Designing a nanobody against a TipAS domain

The target is a TipAS antibiotic-recognition domain-containing protein, or possibly one domain of it. Its site is largely helical, with aromatic and aliphatic side chains such as I53, W57, M63, L67, F70, Y71 and F74 lying among charged ones such as E66 and R69.

Target sequence: MSTEERQFTPEEEEYIRGCWDRTITKLVELFDGKTATDDPRALDTLAEHHGWIMEYWPIDFDMYIELGRFYVAFPEPYARFEAFRTGLADYVAEIVEAYARERRPQ

Starting nanobody (VHH): EVQLQASGGGLVQPGGSLRLSCAASGISVSINFMSWYRQAPGKQREVVATISPLGKTTYQDSVEGRFTISRDMAKNTVYLQMNSLKPEDTAVYFCNAVSFTGGMGVYWGQGTQVTVSS

This is the structural model for those sequences.
């Protein structure tokens, strides 16, 4: 039993940053290409993001959707998306909702 | 630094109730994903309930309808109200926080023992 704050190692931090960078790069590419928010490529991008989150936090599908909604509903994460592209936050929000409709496990 | 202090465990008879509290410091319960986990002897730690920053709650099937996770943002505290307790609910209960506001952080509190026994 430990009360110690869990901190990621520098190696883990680099890995996590790389996963995020890959996710955001794909989202920007989809946005720039005007890819539909329910396109399998957009939904697969969220599935990949969900997958690497599960390595550190085993959340269920509904709570993963909540994470996506958090990113676009709170000012600081919203601003991070907008810094990459104007309108990217809202684009991602639409993908999250499409993902919730189309990829829910049985 | 970040600390999660869980309390409220104890011995209770089947059908009884307990309220667990998790007082947080160093992070805000309003912008973090807060969860209760439990671990019974010889079993894997499992998520019991989670509340999102937007207030959405999810529950393990076996406790839905009996347990309620909630927050008091003024006290920076998360609760687990446990009703209709069963012997199967006997476990050490842990408070957990996951942060995405600056990079991913995962934080655990010390456990509090809940024992449901006749």
């Amino acid at each position: 039993m430990s009360t110690e704050e869990r901190q990621f190692t520098p190696e883990e931090e680099e890995y996590i940053r790389g996963c995020w960078d890959r996710t955001i790069t794909k989202l920007v590419e989809l946005f720039d290409g005007k890819t539909a928010t329910d396109d399998p490529r957009a939904l697969d991008t969220l599935a990949e993001h969900h997958g690497w989150i599960m390595e550190y936090w085993p959340i269920d599908f509904d709570m993963y959707i909540e994470l996506g909604r958090f990113y676009v509903a709170f000012p600081e994460p919203y601003a991070r998306f907008e810094a990459f592209r104007t309108g990217l936050a809202d684009y991602v929000a639409e993908i999250v909702e499409a993902y919730a409709r189309e990829r829910r496990p049985q | 630094e970040v600390q999660l202090q869980a309390s409220g465990g104890g011995l209770v008879q089947p059908g009884g109730s307990l309220r667990l509290s998790c007082a947080a410091s160093g992070i805000s319960v309003s912008i973090n994903f807060m969860s209760w986990y439990r671990q019974a002897p010889g079993k894997q730690r499992e998520v019991v309930a989670t509340i999102s920053p937007l207030g959405k709650t999810t529950y393990q099937d076996s406790v839905e309808g009996r347990f309620t996770i909630s927050r008091d943002m003024a006290k920076n505290t998360v609760y687990l109200q446990m009703n209709s307790l069963k012997p199967e609910d006997t476990a050490v209960y842990f408070c957990n926080a996951v942060s995405f506001t600056g990079g991913m952080g995962v934080y655990w509190g010390q456990g509090t023992q809940v024992t449901v026994s006749s």

Residues are numbered sequentially along each chain, not by an antibody scheme. All the complexes are models, and every binding outcome is a prediction drawn from them rather than a measurement. Each variant is built on the running best and compared with it, beginning with the starting nanobody.

We start in CDR1 with F33T, replacing a ring that lies against the target's W57, M63, E66, L67 and F70. The mutation is predicted to diminish binding sharply, and no reliable pose emerges. A small, polar threonine probably cannot cover this broad, mostly hydrophobic patch.

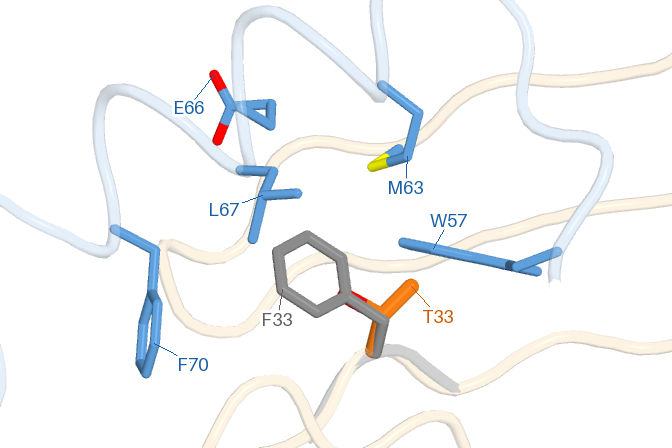
F33T laid onto the earlier pose, with the old side chain gray, the new one orange and target residues W57, M63, E66, L67 and F70 blue. Dashes in these pictures mark polar contacts in a single prediction; a bond that most other predictions lack is treated as absent in the text.

The next variant combines P53V in CDR2 with M104Y and V106E in CDR3. The binder's P53 rests on the target's F70 and F74, V106 rests on F8, and M104 only grazes F8, I53, Y56 and W57. The calculation strongly disfavors the combination and cannot place it with confidence. A charge beside F8 could be costly, as could losing the proline, but the effects cannot be separated here.

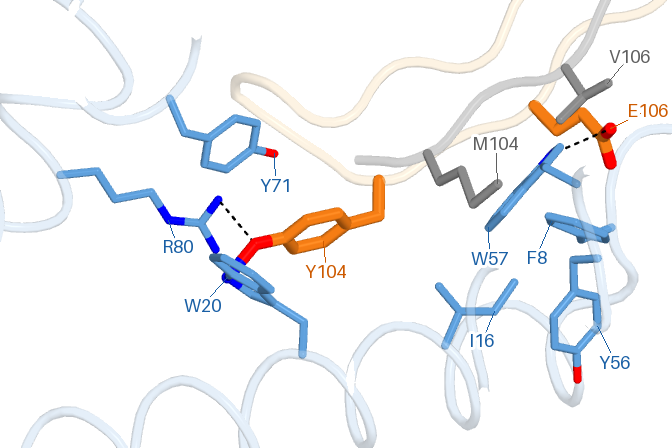
M104Y and V106E near target residues F8, Y56 and W57.

F33V, T58M and F100I come together. Besides F33, they alter T58, which touches the target's M63, and F100 in CDR3, which sits against I53, W57, L67 and Y71. This variant badly underperforms in silico, with no dependable pose. All the replacements are hydrophobic, so hydrophobicity alone seems insufficient; the reach and flat faces of the two rings may matter.

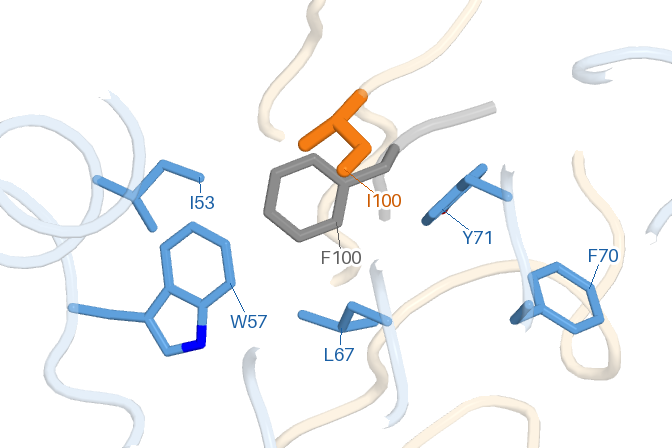
F100I among target residues I53, W57, L67, F70 and Y71.

Next are S52V, L54I and V98I. The binder's S52 contacts the target's M63 and hydrogen-bonds to E66, L54 lies along R69, A73 and F74, and V98 meets W57. The modelled interaction gets much weaker, and the binding mode is left uncertain. Valine has no hydroxyl to offer E66, which may contribute, though either isoleucine could also fit poorly.

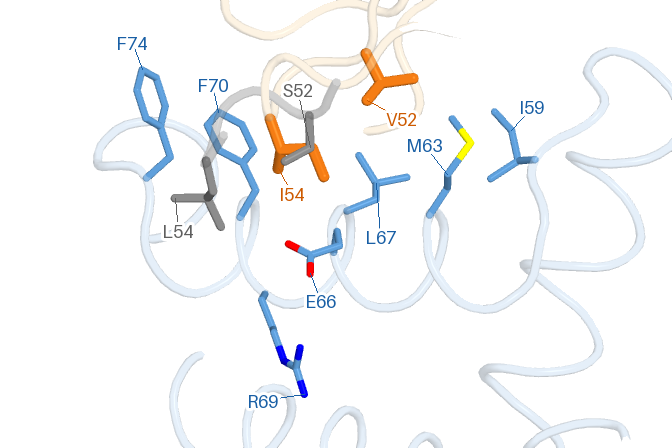
L54I and S52V near target residues M63, E66, R69 and F74.

Another variant carries K56F, T58K and T101S. Beforehand, the binder's K56 leans on the target's E66, T58 touches M63, and T101 just brushes F70, E76 and R80. The set is predicted to boost binding and becomes the running best. F56 now spreads over D62, M63 and E66, K58 forms salt bridges with D60 and D62, and S101 has no steady contact. F33 gives up its contact with F70, and S52 its contact with M63. The likely gain is a positive charge placed by an acidic pair, with a ring covering the neighboring surface, although no single mutation can be credited.

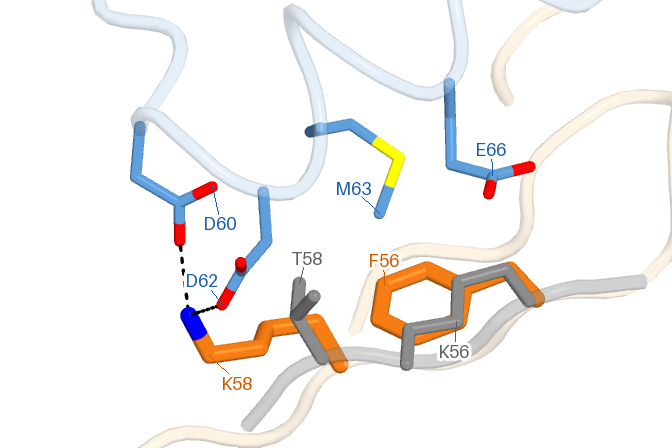
K56F and T58K with target residues D60, D62, M63 and E66.

G103P changes a CDR3 glycine that has no consistent contact with the target. It is predicted to stabilize the complex and is carried forward with the previous three mutations. The proline settles against the target's I16, R17 and W20. Nearby, the binder's M104 now packs against I53, and the backbone of S101 hydrogen-bonds to R80. Proline supplies a nonpolar ring and restricts the backbone, so it plausibly both adds surface and holds the loop in a useful shape.

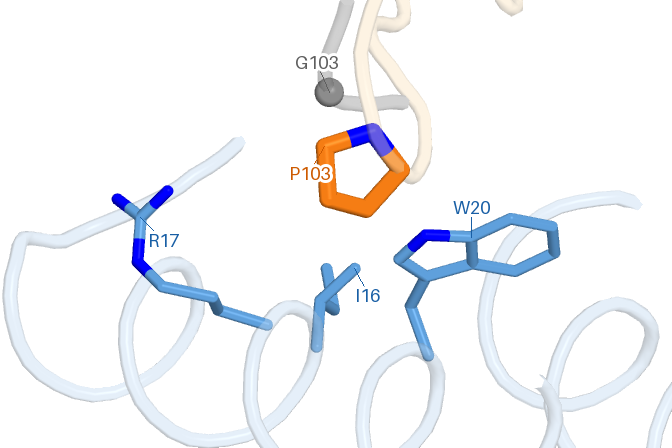
G103P beside target residues I16, R17 and W20.

F56L, K58F and S101Q replace the ring over the target's D62, M63 and E66, the lysine paired with D60 and D62, and the serine whose backbone bonds to R80. Together they are heavily disfavored by the calculation, which settles on no trustworthy pose. Phenylalanine cannot form salt bridges, a plausible cost that is confounded with the other two changes.

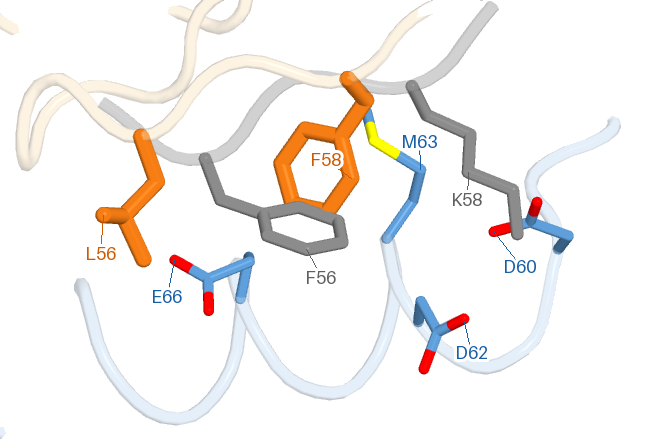
K58F and F56L near target residues D60, D62, M63 and E66.

Then come S30G, S52T and F100L. The binder's S30 scarcely reaches the target's F74, S52 hydrogen-bonds to E66, and F100, still in its hydrophobic cluster, also makes a backbone hydrogen bond to R80. Predicted binding is greatly diminished. G30 remains peripheral, T52 touches M63 and E66 without the hydrogen bond, and L100 meets W57, L67 and F70 but no longer I53 or Y71. The backbone bonds to R80 disappear, while F56 loses D62 and P103 loses I16. New contacts from I31 to the target's F70 and from Y107 to Q7 apparently do not compensate. The pattern suggests that leucine seats CDR3 less well, though threonine may share the blame.

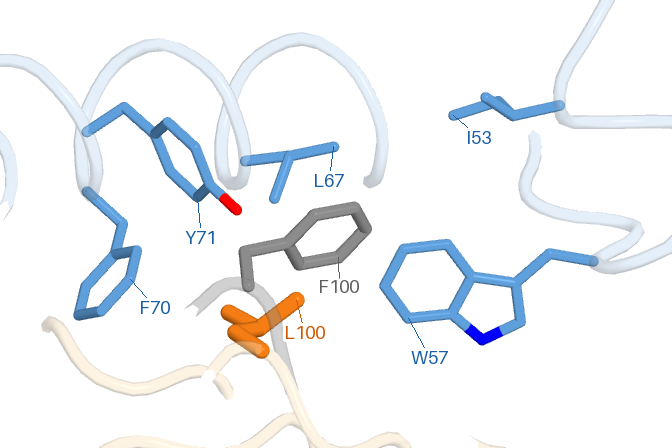
F100L with target residues I53, W57, L67, F70 and Y71.

P53V is now tried alone, at the proline resting on the target's F70 and F74. It is predicted to destabilize the complex severely, and the model finds no convincing placement. Valine is similar in size and also nonpolar, so proline's ring shape or its restraint on CDR2 is probably what matters. This mutation might by itself account for the earlier triple containing it, leaving M104Y and V106E unjudged.

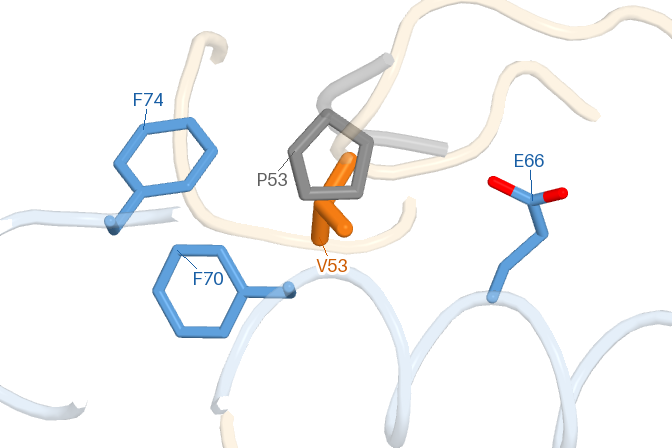
P53V near target residues E66, F70 and F74.

In the variant with I31L, M104G and G105D, the original I31 touches the target's F74, M104 lies against F8, I53 and Y56, and G105 is barely in contact with F8. The modelled interaction becomes far weaker, without a well-defined pose. Removing the methionine side chain probably leaves hydrophobic surface uncovered, and aspartate brings a charge close to it, but I31L cannot be excluded.

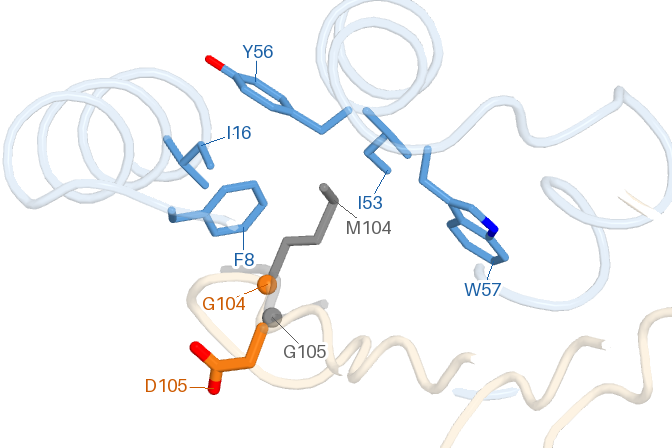
M104G and G105D laid onto the earlier pose, near target residues F8, I53 and Y56.

L54F, F100W and S101N enlarge three binder residues: the leucine along the target's R69, A73 and F74, the phenylalanine against I53, W57, L67 and Y71, and the serine by R80. The variant underperforms by a wide margin in silico and cannot be positioned reliably. Crowding is one possibility, but there are no dependable contacts to confirm it.

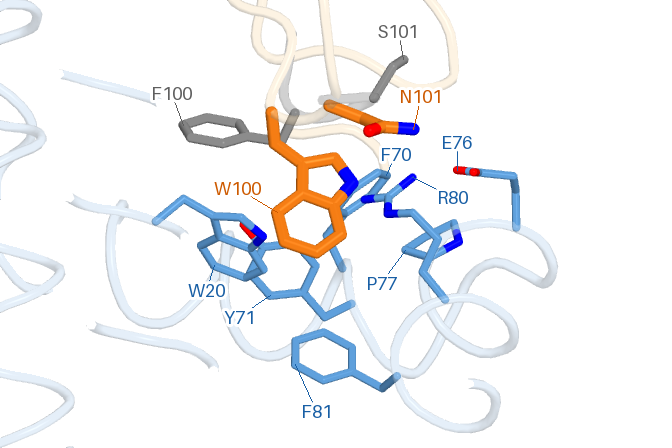
F100W and S101N laid onto the earlier pose, near target residues F70, Y71, E76 and R80.

S101D alone puts a charge on the residue whose backbone bonds to the target's R80. Predicted binding is essentially unchanged, so serine stays. The aspartate makes a salt bridge with R80, but it also sits close to the target's negative E76, and the binder's F100 loses its backbone bond to R80. The gain and the costs seem to cancel.

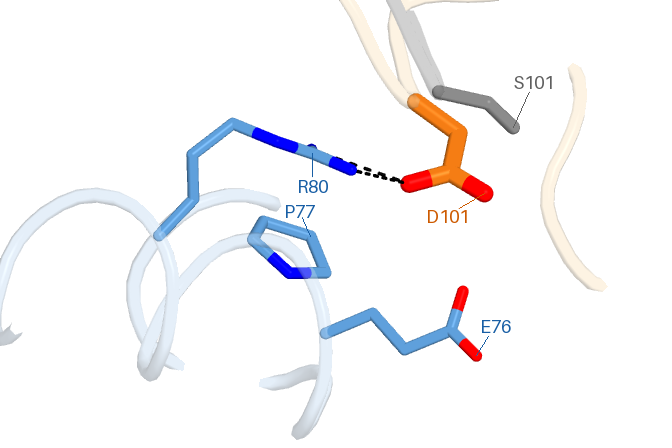
S101D with target residues E76, P77 and R80.

F33W, S52G and S101T alter the ring on the target's W57, M63, E66 and L67, the hydroxyl bonded to E66, and the serine next to R80. The calculation disfavors this variant strongly. The pose shifts: W33 contacts E66, L67 and F70 but leaves W57 and M63, G52 hardly reaches E66, and T101 lies against F70. The binder's P53 and L54 pick up E66, the latter with a backbone hydrogen bond, while L54 loses A73, F56 loses M63, and neither F100 nor T101 bonds to R80. A larger ring and a missing serine side chain may together move the nanobody into a poorer fit.

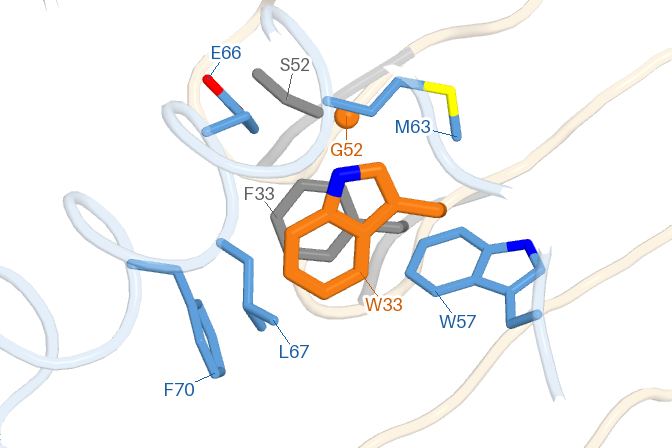
F33W and S52G with target residues W57, M63, E66, L67 and F70.

The next combination is L54W, F100A and P103F. L54 borders the target's A73 and F74, F100 occupies the cluster around W57 and Y71, and P103 meets I16, R17 and W20. A large drop in binding is predicted, and no credible pose is found. Alanine removes most of a central side chain and phenylalanine removes proline's restraint; either could contribute, as could the bulk of tryptophan.

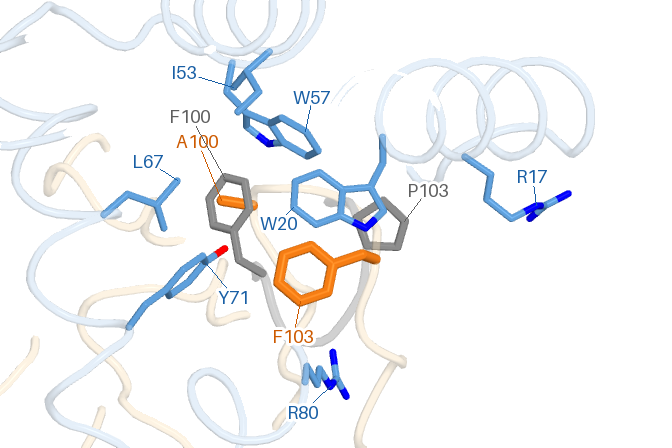
P103F and F100A near target residues R17, W20, I53, W57 and Y71.

L54K, K58D and F100P change the leucine beside the target's R69, the lysine paired with D60 and D62, and again the ring against W57 and Y71. They are predicted to destabilize the complex greatly, leaving its geometry unresolved. Both new charges would face like charges in the earlier pose, and proline cannot match the ring's reach, so there are several plausible causes.

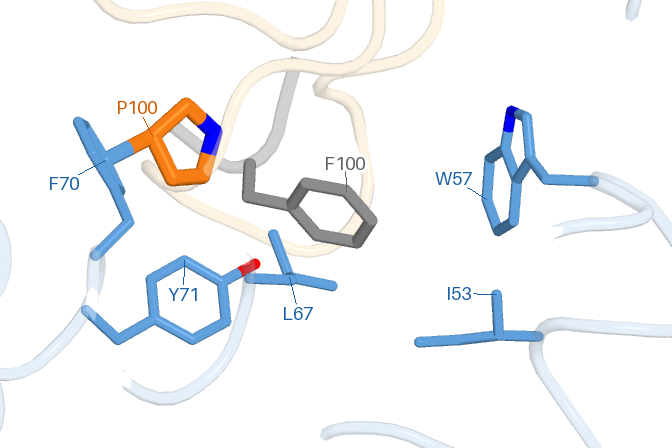
F100P among target residues I53, W57, L67, F70 and Y71.

Y107H changes a CDR3 tyrosine with no steady target contact. The variant performs about the same in silico, and the running best is retained. Histidine makes no lasting contact either, consistent with a position outside the working interface.

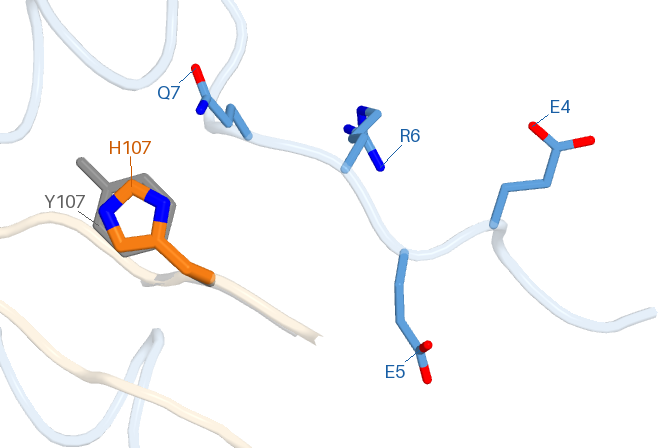
Y107H near target residues E4, E5, R6 and Q7.

F33L, L54I and S101D revisit the binder residues on the target's W57 and L67, along R69 and F74, and beside R80. The modelled interaction weakens drastically, with no secure pose. Since S101D alone is roughly neutral, suspicion falls on F33L, L54I or both. The loss of the ring fits the other results at position 33.

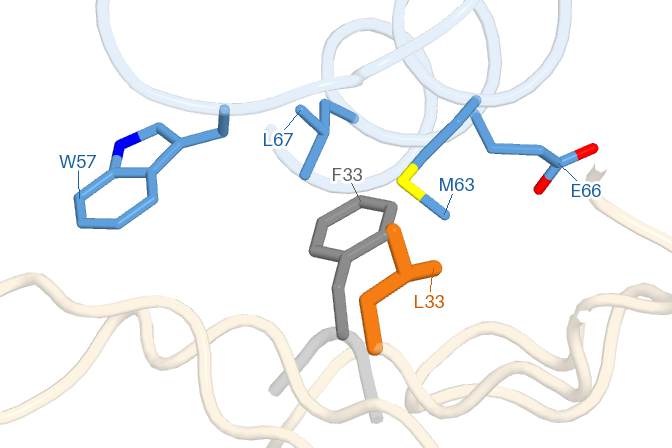
F33L with target residues W57, M63, E66 and L67.

The best design overall carries K56F, T58K, T101S and G103P. It far outperforms the starting nanobody in silico, and its interface is modelled with confidence.

Final sequence: EVQLQASGGGLVQPGGSLRLSCAASGISVSINFMSWYRQAPGKQREVVATISPLGFTKYQDSVEGRFTISRDMAKNTVYLQMNSLKPEDTAVYFCNAVSFSGPMGVYWGQGTQVTVSS

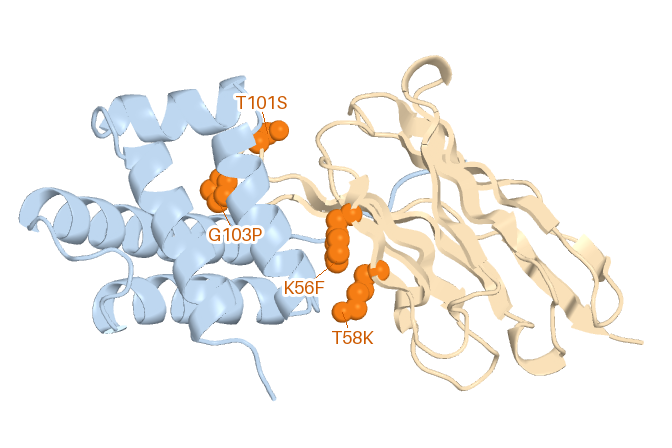
The final complex, with the target pale blue, the binder pale orange and the side chains that differ from the start shown as orange spheres.

For this target, the predictions favor a core of two binder phenylalanines: F33 against the target's W57, M63, E66 and L67, and F100 against I53, W57, L67 and Y71. They also favor prolines at binder position 53, on F70 and F74, and at 103, on I16, R17 and W20. Single mutations support F33 and both prolines, whereas the case for F100 rests on combined changes.

Around that core, and again judging from combinations, the models prefer a serine at 52 bonded to the target's E66, a leucine at 54 along R69, A73 and F74, a ring at 56 over M63, a positive charge at 58 for D60 and D62, and a methionine at 104 against F8, I53 and Y56. Position 101 accepts serine or aspartate beside R80, and 107 accepts tyrosine or histidine. The calculations argue against shrinking or enlarging the core rings, replacing the prolines, or removing the partners of the target's acidic residues. They also give no reason to favor a new salt bridge when it brings a like charge close and costs an existing hydrogen bond.